The target was a histidine kinase from Legionella anisa, or possibly a single domain of it.

Target sequence: MQKINEHTDLLKNKIDSIFKYAAQEKITEKPTDIHNLITEIISLFSYEIKHHKISLILNFQRNAPNFHIDRFQIRHVLFRLLKQCIHTVEKNKLHRAKLEIQTYMDKNTMRILIKSNFLINEEDFENELTYCHTFLDKDSGVLLAELFPHSICFQLKAFQQR

Starting nanobody, numbered sequentially along the chain: EVQLVESGGGQVETGGSLRLSCQASGSPLSNYIMAWFRQRPGKEREFVATILRSGRITTYGSSVKGRFTISRDNAKSTVYLQMNSLKPEDTAVYYCYAMAPYEDSWGQGTQVTVSS

Every structure and outcome described here was predicted by computation, and none was measured.

## Variant 1: p.Ala100Ser

The CDR3 substitution p.Ala100Ser was predicted to impair binding, and the starting design remained the running best. Ala100 had rested against the target's Phe148 while its backbone formed a hydrogen bond with the target's Arg111. The serine variant could not be placed reliably, so its contacts were unknown. A hydroxyl group may have been a poor match for the nonpolar surface of the neighbouring ring.

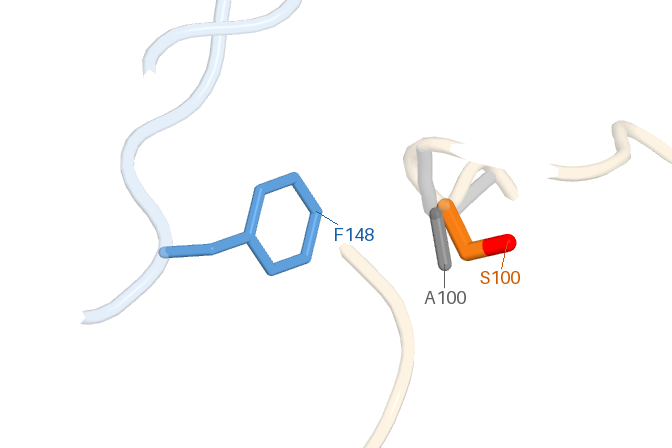
The p.Ala100Ser substitution beside target Phe148, with the old side chain in gray, the new one in orange and the target in blue. Here and below, any dashes link polar atoms that lie close in one sampled model; the text counts only contacts that most of the models share.

## Variant 2: p.Ile33Ala, p.Tyr97Phe and p.Glu103Asp

Together, p.Ile33Ala in CDR1 and p.Tyr97Phe and p.Glu103Asp in CDR3 were predicted to be advantageous, and all were carried into a new running best. Ala33 still touched the target's Glu146 but no longer reached Leu144. Phe97, lacking a hydroxyl, gave up the hydrogen bond to the target's Gln155 and lay against Leu143 as well as Leu144. Asp103 only grazed the target's Arg111, to which the backbone of Glu103 had been hydrogen bonded, while the binder's Met99 gained contact with Glu146. This mixture of gains and losses did not readily explain the improvement, and no single substitution could be credited.

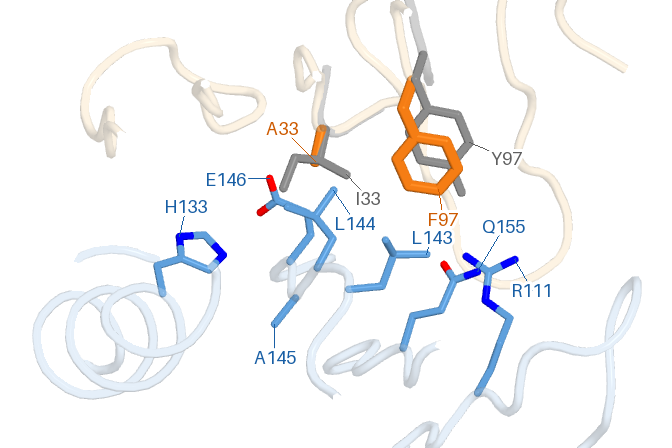
The p.Tyr97Phe and p.Ile33Ala substitutions with target residues including Leu143, Leu144, Glu146 and Gln155.

## Variant 3: p.Ala33Leu and p.Asp103Ser

The pair p.Ala33Leu and p.Asp103Ser was predicted to be tolerated, with no clear change, and was not retained. The longer Leu33 reached the target's Leu144 as well as Glu146, and Ser103 restored the backbone hydrogen bond to the target's Arg111. Elsewhere, the binder's Phe37 shifted from Leu143 to Leu144, and its Met99 lost contact with Glu146. The recovered interactions thus brought no net benefit.

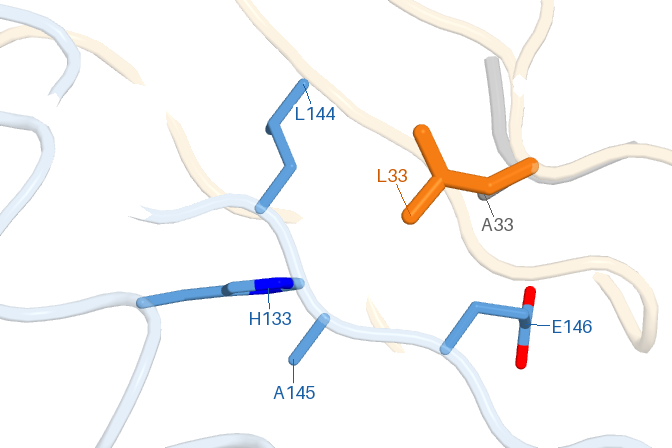
The p.Ala33Leu substitution near target His133, Leu144, Ala145 and Glu146.

## Variant 4: p.Ala33Leu

On its own, p.Ala33Leu had a neutral predicted effect, leaving variant 2 as the running best. Leucine again bridged the target's Leu144 and Glu146, and the binder's Phe37 made the same shift. The binder's Ile57 gained contact with Glu122, but its Met99 drew away from both Glu146 and Gln155, possibly offsetting the added packing. The similar result in variant 3 suggested that aspartate and serine were about equally suitable at binder position 103.

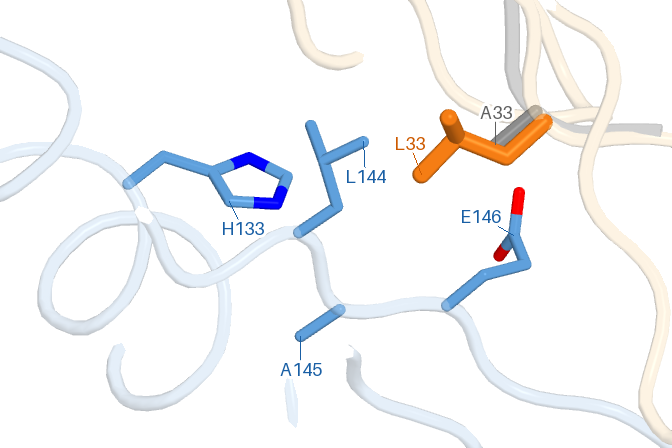
The lone p.Ala33Leu substitution with target His133, Leu144, Ala145 and Glu146.

## Variant 5: p.Ala33Leu and p.Phe97Tyr

Combining p.Ala33Leu with p.Phe97Tyr was predicted to improve binding, and this variant became the running best. Leu33 covered the target's Leu144 and Glu146 as before. The restored Tyr97 left Leu143, stayed on Leu144 and regained its hydrogen bond to Gln155. The binder's Pro101 also met Cys153, while its Phe37 and Met99 lost their respective contacts with Leu143 and Glu146.

Since leucine alone had been neutral, the comparison pointed to tyrosine as the useful addition in this background. It plausibly suited a patch of target strand where a nonpolar leucine lay near a polar amide, offering a ring to one and a hydroxyl to the other.

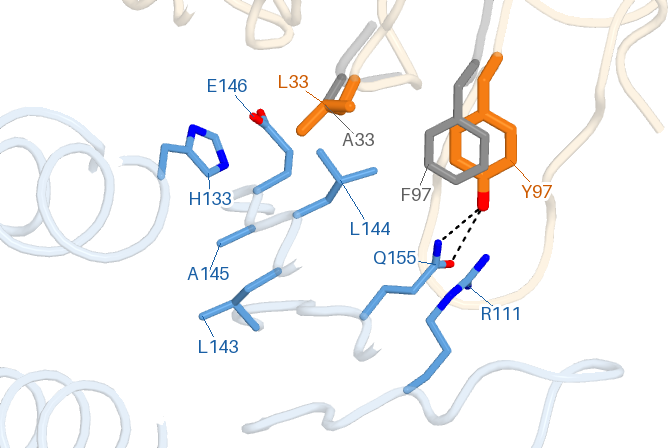
The p.Phe97Tyr and p.Ala33Leu substitutions with target residues including Leu143, Leu144, Glu146 and Gln155.

## Variant 6: p.Leu33Phe and p.Tyr102Gly

The predicted effect of p.Leu33Phe with p.Tyr102Gly, in CDR3, was strongly negative, and both were discarded. Tyr102 had lain across the target's Tyr104 and Leu113 and formed a hydrogen bond with Gln102. No trustworthy arrangement of the new complex emerged. Glycine would have removed that whole side chain and loosened the loop, while phenylalanine might have been too bulky for the space beside the target's Leu144 and Glu146. Either could have been responsible.

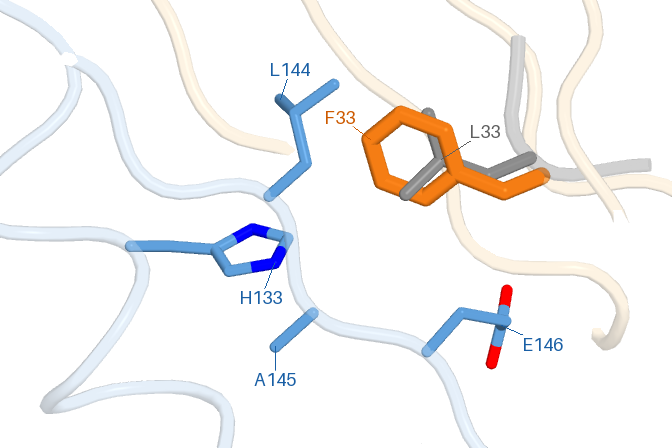
The p.Leu33Phe substitution near target His133, Leu144, Ala145 and Glu146.

## Variant 7: p.Thr50Phe and p.Tyr102Trp

Introducing p.Thr50Phe in CDR2 alongside p.Tyr102Trp was expected to reduce affinity greatly, so variant 5 stood. Thr50 had sat against His133 on a target helix, and Tyr102 against the target's strands. The variant's binding mode was too uncertain to interpret. Both replacements were larger and may have crowded their sites, and tryptophan also lacked the tyrosine hydroxyl, but their effects could not be separated.

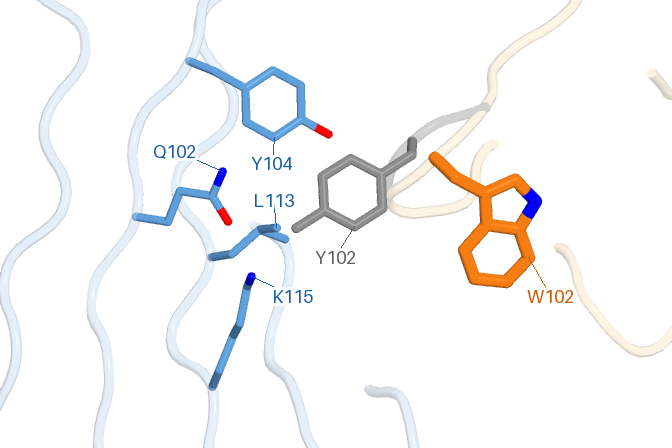
The p.Tyr102Trp substitution with target Gln102, Tyr104, Leu113 and Lys115.

## Variant 8: p.Tyr102Glu

The single substitution p.Tyr102Glu was predicted to be damaging and was not kept. Glutamate made only glancing contact with the target's Tyr104 and Arg111, losing both the packing on Leu113 and the hydrogen bond to Gln102. The binder's adjacent Pro101 also left Cys153. Although the target's Arg111 and Lys115 were nearby, no salt bridge from the glutamate appeared. A flexible, charged side chain seemed a poor replacement for a ring on this partly hydrophobic surface.

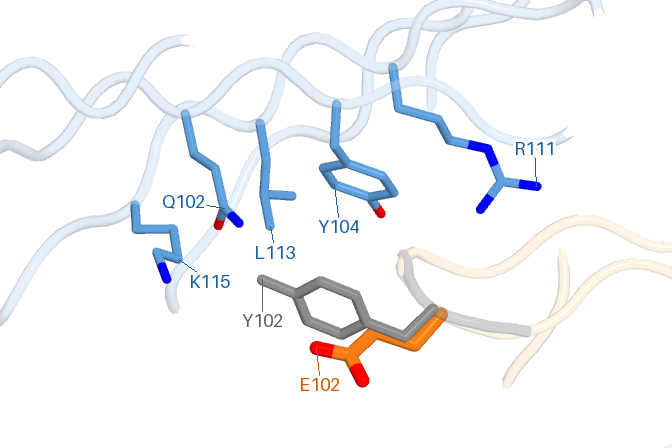
The p.Tyr102Glu substitution with target Gln102, Tyr104, Arg111, Leu113 and Lys115.

## Variant 9: p.Tyr97Glu and p.Tyr102Phe

With p.Tyr97Glu and p.Tyr102Phe, binding was predicted to be severely impaired, and the running best was unchanged. Glu97 kept a hydrogen bond to the target's Gln155 and added a salt bridge with Lys157, but no longer covered Leu144. Phe102 stayed against the target's Tyr104 and Leu113 and gained a backbone hydrogen bond to Tyr104, yet it touched Gln102 without hydrogen bonding to it. The backbone of the binder's Pro101 also lost its bond to Arg111. The new polar interactions apparently failed to compensate, although the loss could not be assigned to either substitution.

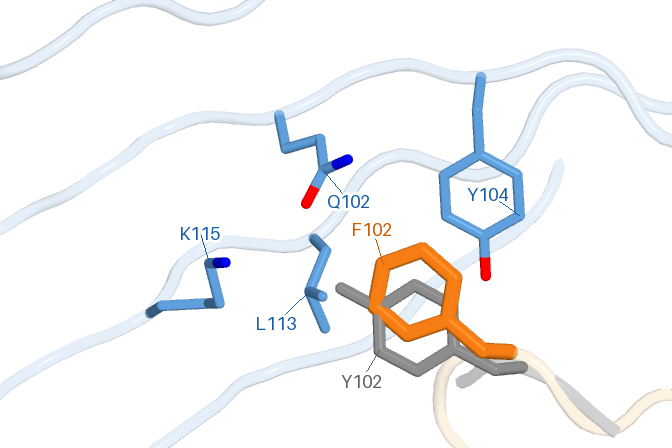
The p.Tyr102Phe substitution with target Gln102, Tyr104, Leu113 and Lys115.

## Variant 10: p.Thr50Met, p.Arg53Met and p.Tyr102Asn

The CDR2 substitutions p.Thr50Met and p.Arg53Met, made with p.Tyr102Asn, were predicted to be highly damaging, and none was adopted. Arg53 had lain along the target's Glu146 and Phe148, with hydrogen bonds from its own backbone to Glu146 and from its side chain to the backbone of Leu147. The variant yielded no dependable model of the complex. Methionine could not have reproduced arginine's side-chain bond, asparagine lacked the ring that had covered the target's Tyr104 and Leu113, and Met50 added length beside His133. Any of these might have contributed.

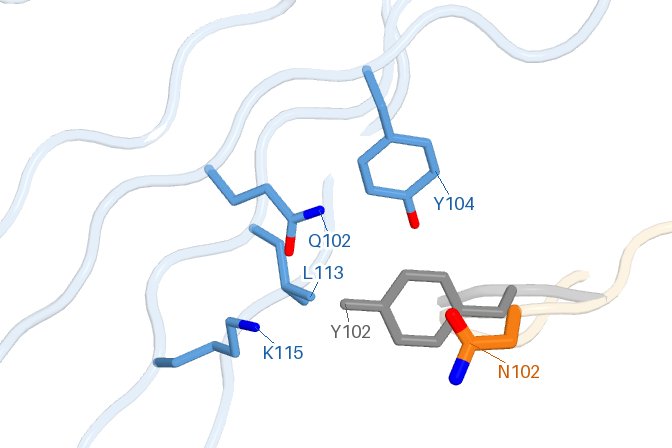
The p.Tyr102Asn substitution, laid onto the earlier design's pose, with target Gln102, Tyr104, Leu113 and Lys115.

## Variant 11: p.Arg53Tyr and p.Ile57Met

A large negative effect was predicted for p.Arg53Tyr with p.Ile57Met, both in CDR2, and variant 5 was retained. Ile57 had touched Glu126 on a target helix, while Arg53 had engaged the strand from Glu146 to Phe148. Where the altered nanobody would sit remained unresolved. A rigid, uncharged tyrosine may have been unable to follow arginine's path to the target backbone, but a contribution from Met57 could not be excluded.

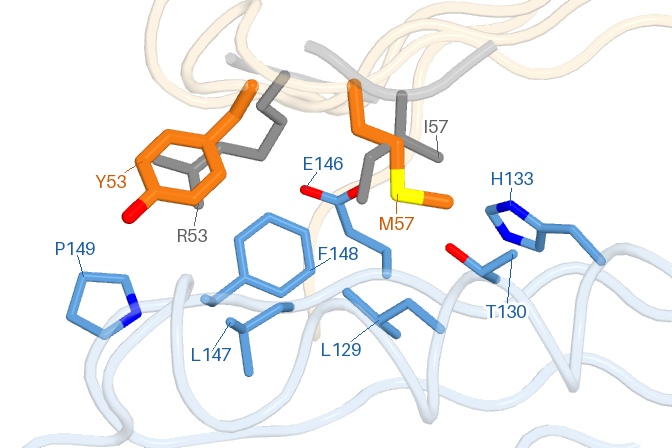
The p.Arg53Tyr and p.Ile57Met substitutions with target residues including Leu129, His133, Glu146, Leu147 and Phe148.

## Variant 12: p.Arg53Asn

By itself, p.Arg53Asn was expected to reduce affinity sharply, and it was set aside. Asn53 preserved the backbone hydrogen bond to the target's Glu146 but lost the packing on Glu146 and Phe148 and the bond to the Leu147 backbone. The binder's Pro101 again lost contact with Cys153. This variant isolated the importance of the arginine side chain, whose long stem and positively charged, hydrogen-bonding tip probably suited this acidic and aromatic stretch. That reading was also consistent with the methionine and tyrosine variants.

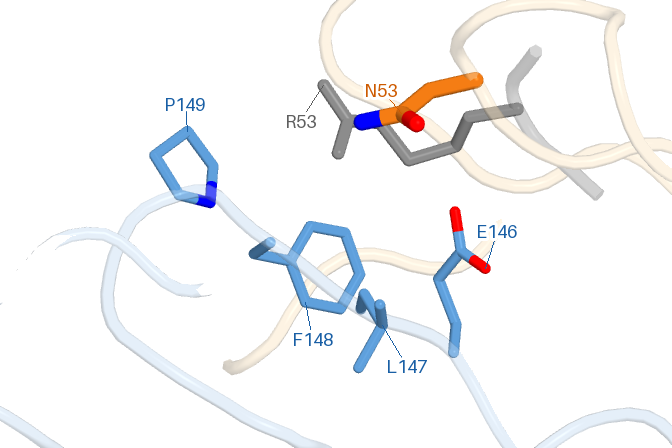
The p.Arg53Asn substitution with target Glu146, Leu147, Phe148 and Pro149.

## Variant 13: p.Ser54Pro, p.Tyr97Phe and p.Pro101Leu

The combination of p.Ser54Pro in CDR2 with p.Tyr97Phe and p.Pro101Leu in CDR3 was predicted to impair binding greatly and was dropped. Ser54 had been hydrogen bonded to the target's Glu122, and Tyr97 to Gln155. Pro101 had nestled among the target's Leu113, Phe148 and Cys153, its backbone bonding to Tyr104 and Arg111. The new contacts could not be established with confidence. Phe97 had been accommodated in variant 2, which cast more suspicion on the other substitutions, since adding or removing a proline could have reshaped either loop.

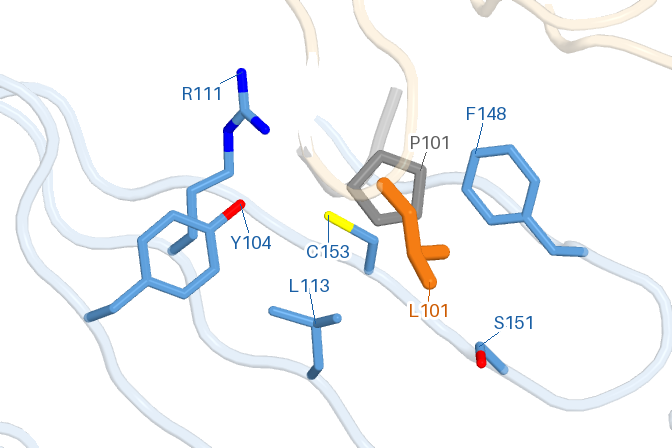
The p.Pro101Leu substitution with target residues including Tyr104, Arg111, Leu113, Phe148 and Cys153.

## Variant 14: p.Leu52Val

The CDR2 substitution p.Leu52Val was predicted to enhance affinity and was carried forward into a new running best. Valine kept leucine's contacts with the target's Leu129 and Glu146, and the binder's Ile57 now reached Leu129 too. The shorter side chain may have let the loop settle more closely against the target helix, though the contacts changed too little to make this explanation firm.

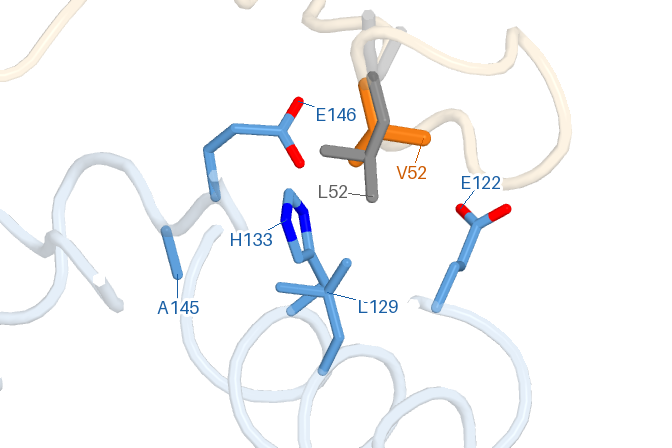
The p.Leu52Val substitution with target residues including Leu129, His133 and Glu146.

## Variant 15: p.Arg56Lys

In CDR2, p.Arg56Lys was predicted to be tolerated without clear benefit, so arginine was kept. Arg56 had formed salt bridges with the target's Glu122 and Glu126, whereas lysine merely touched Glu122. The contacts did not explain why this loss mattered so little, although exposed salt bridges often contribute only modestly and the positive charge was preserved.

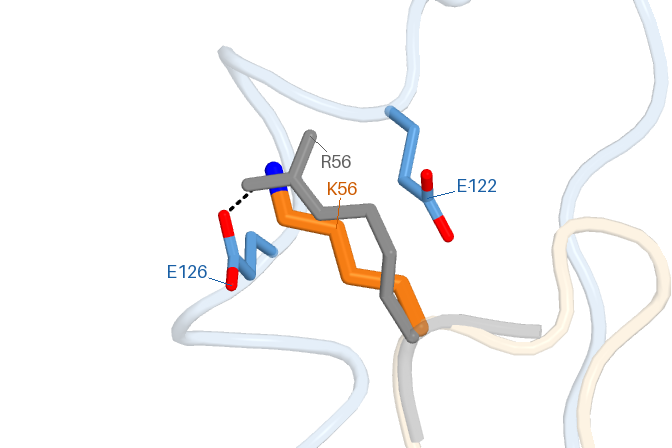
The p.Arg56Lys substitution with target Glu122 and Glu126.

## The final design and the target's preferences

Variant 14 was the best design overall, differing from the start by p.Ile33Leu, p.Leu52Val and p.Glu103Asp. It was predicted to bind far better than the starting nanobody, and its modelled interface carried moderate confidence.

Final sequence: EVQLVESGGGQVETGGSLRLSCQASGSPLSNYLMAWFRQRPGKEREFVATIVRSGRITTYGSSVKGRFTISRDNAKSTVYLQMNSLKPEDTAVYYCYAMAPYDDSWGQGTQVTVSS

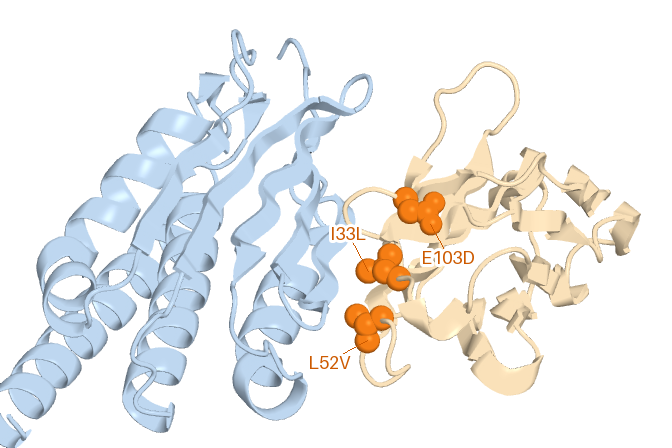
The whole final complex, with the target in pale blue, the binder in pale orange and the side chains that differ from the start as orange spheres.

The predictions favored a binder that covered the target's strands with CDR3 and its neighbouring helical surface with CDR2. The clearest preferences were for arginine at binder position 53, along the target's Glu146 to Phe148, and tyrosine at 102, over Tyr104 and Leu113 and within hydrogen-bonding reach of Gln102 and Lys115. They also favored tyrosine at 97, between the target's Leu144 and Gln155, a compact valine at 52 beside Leu129, and alanine at 100 against Phe148. The binder's Pro101 appeared worth preserving, although it was never changed alone.

There was more latitude at binder positions 33 (alanine or leucine), 56 (arginine or lysine) and 103 (aspartate or serine). The predictions argued against shortening Arg53, replacing the ring of Tyr102 with an acidic side chain, or adding a hydroxyl at 100. Larger residues at 50, phenylalanine at 33, glutamate at 97 and proline at 54 appeared only in unfavorable combinations, and so warranted caution.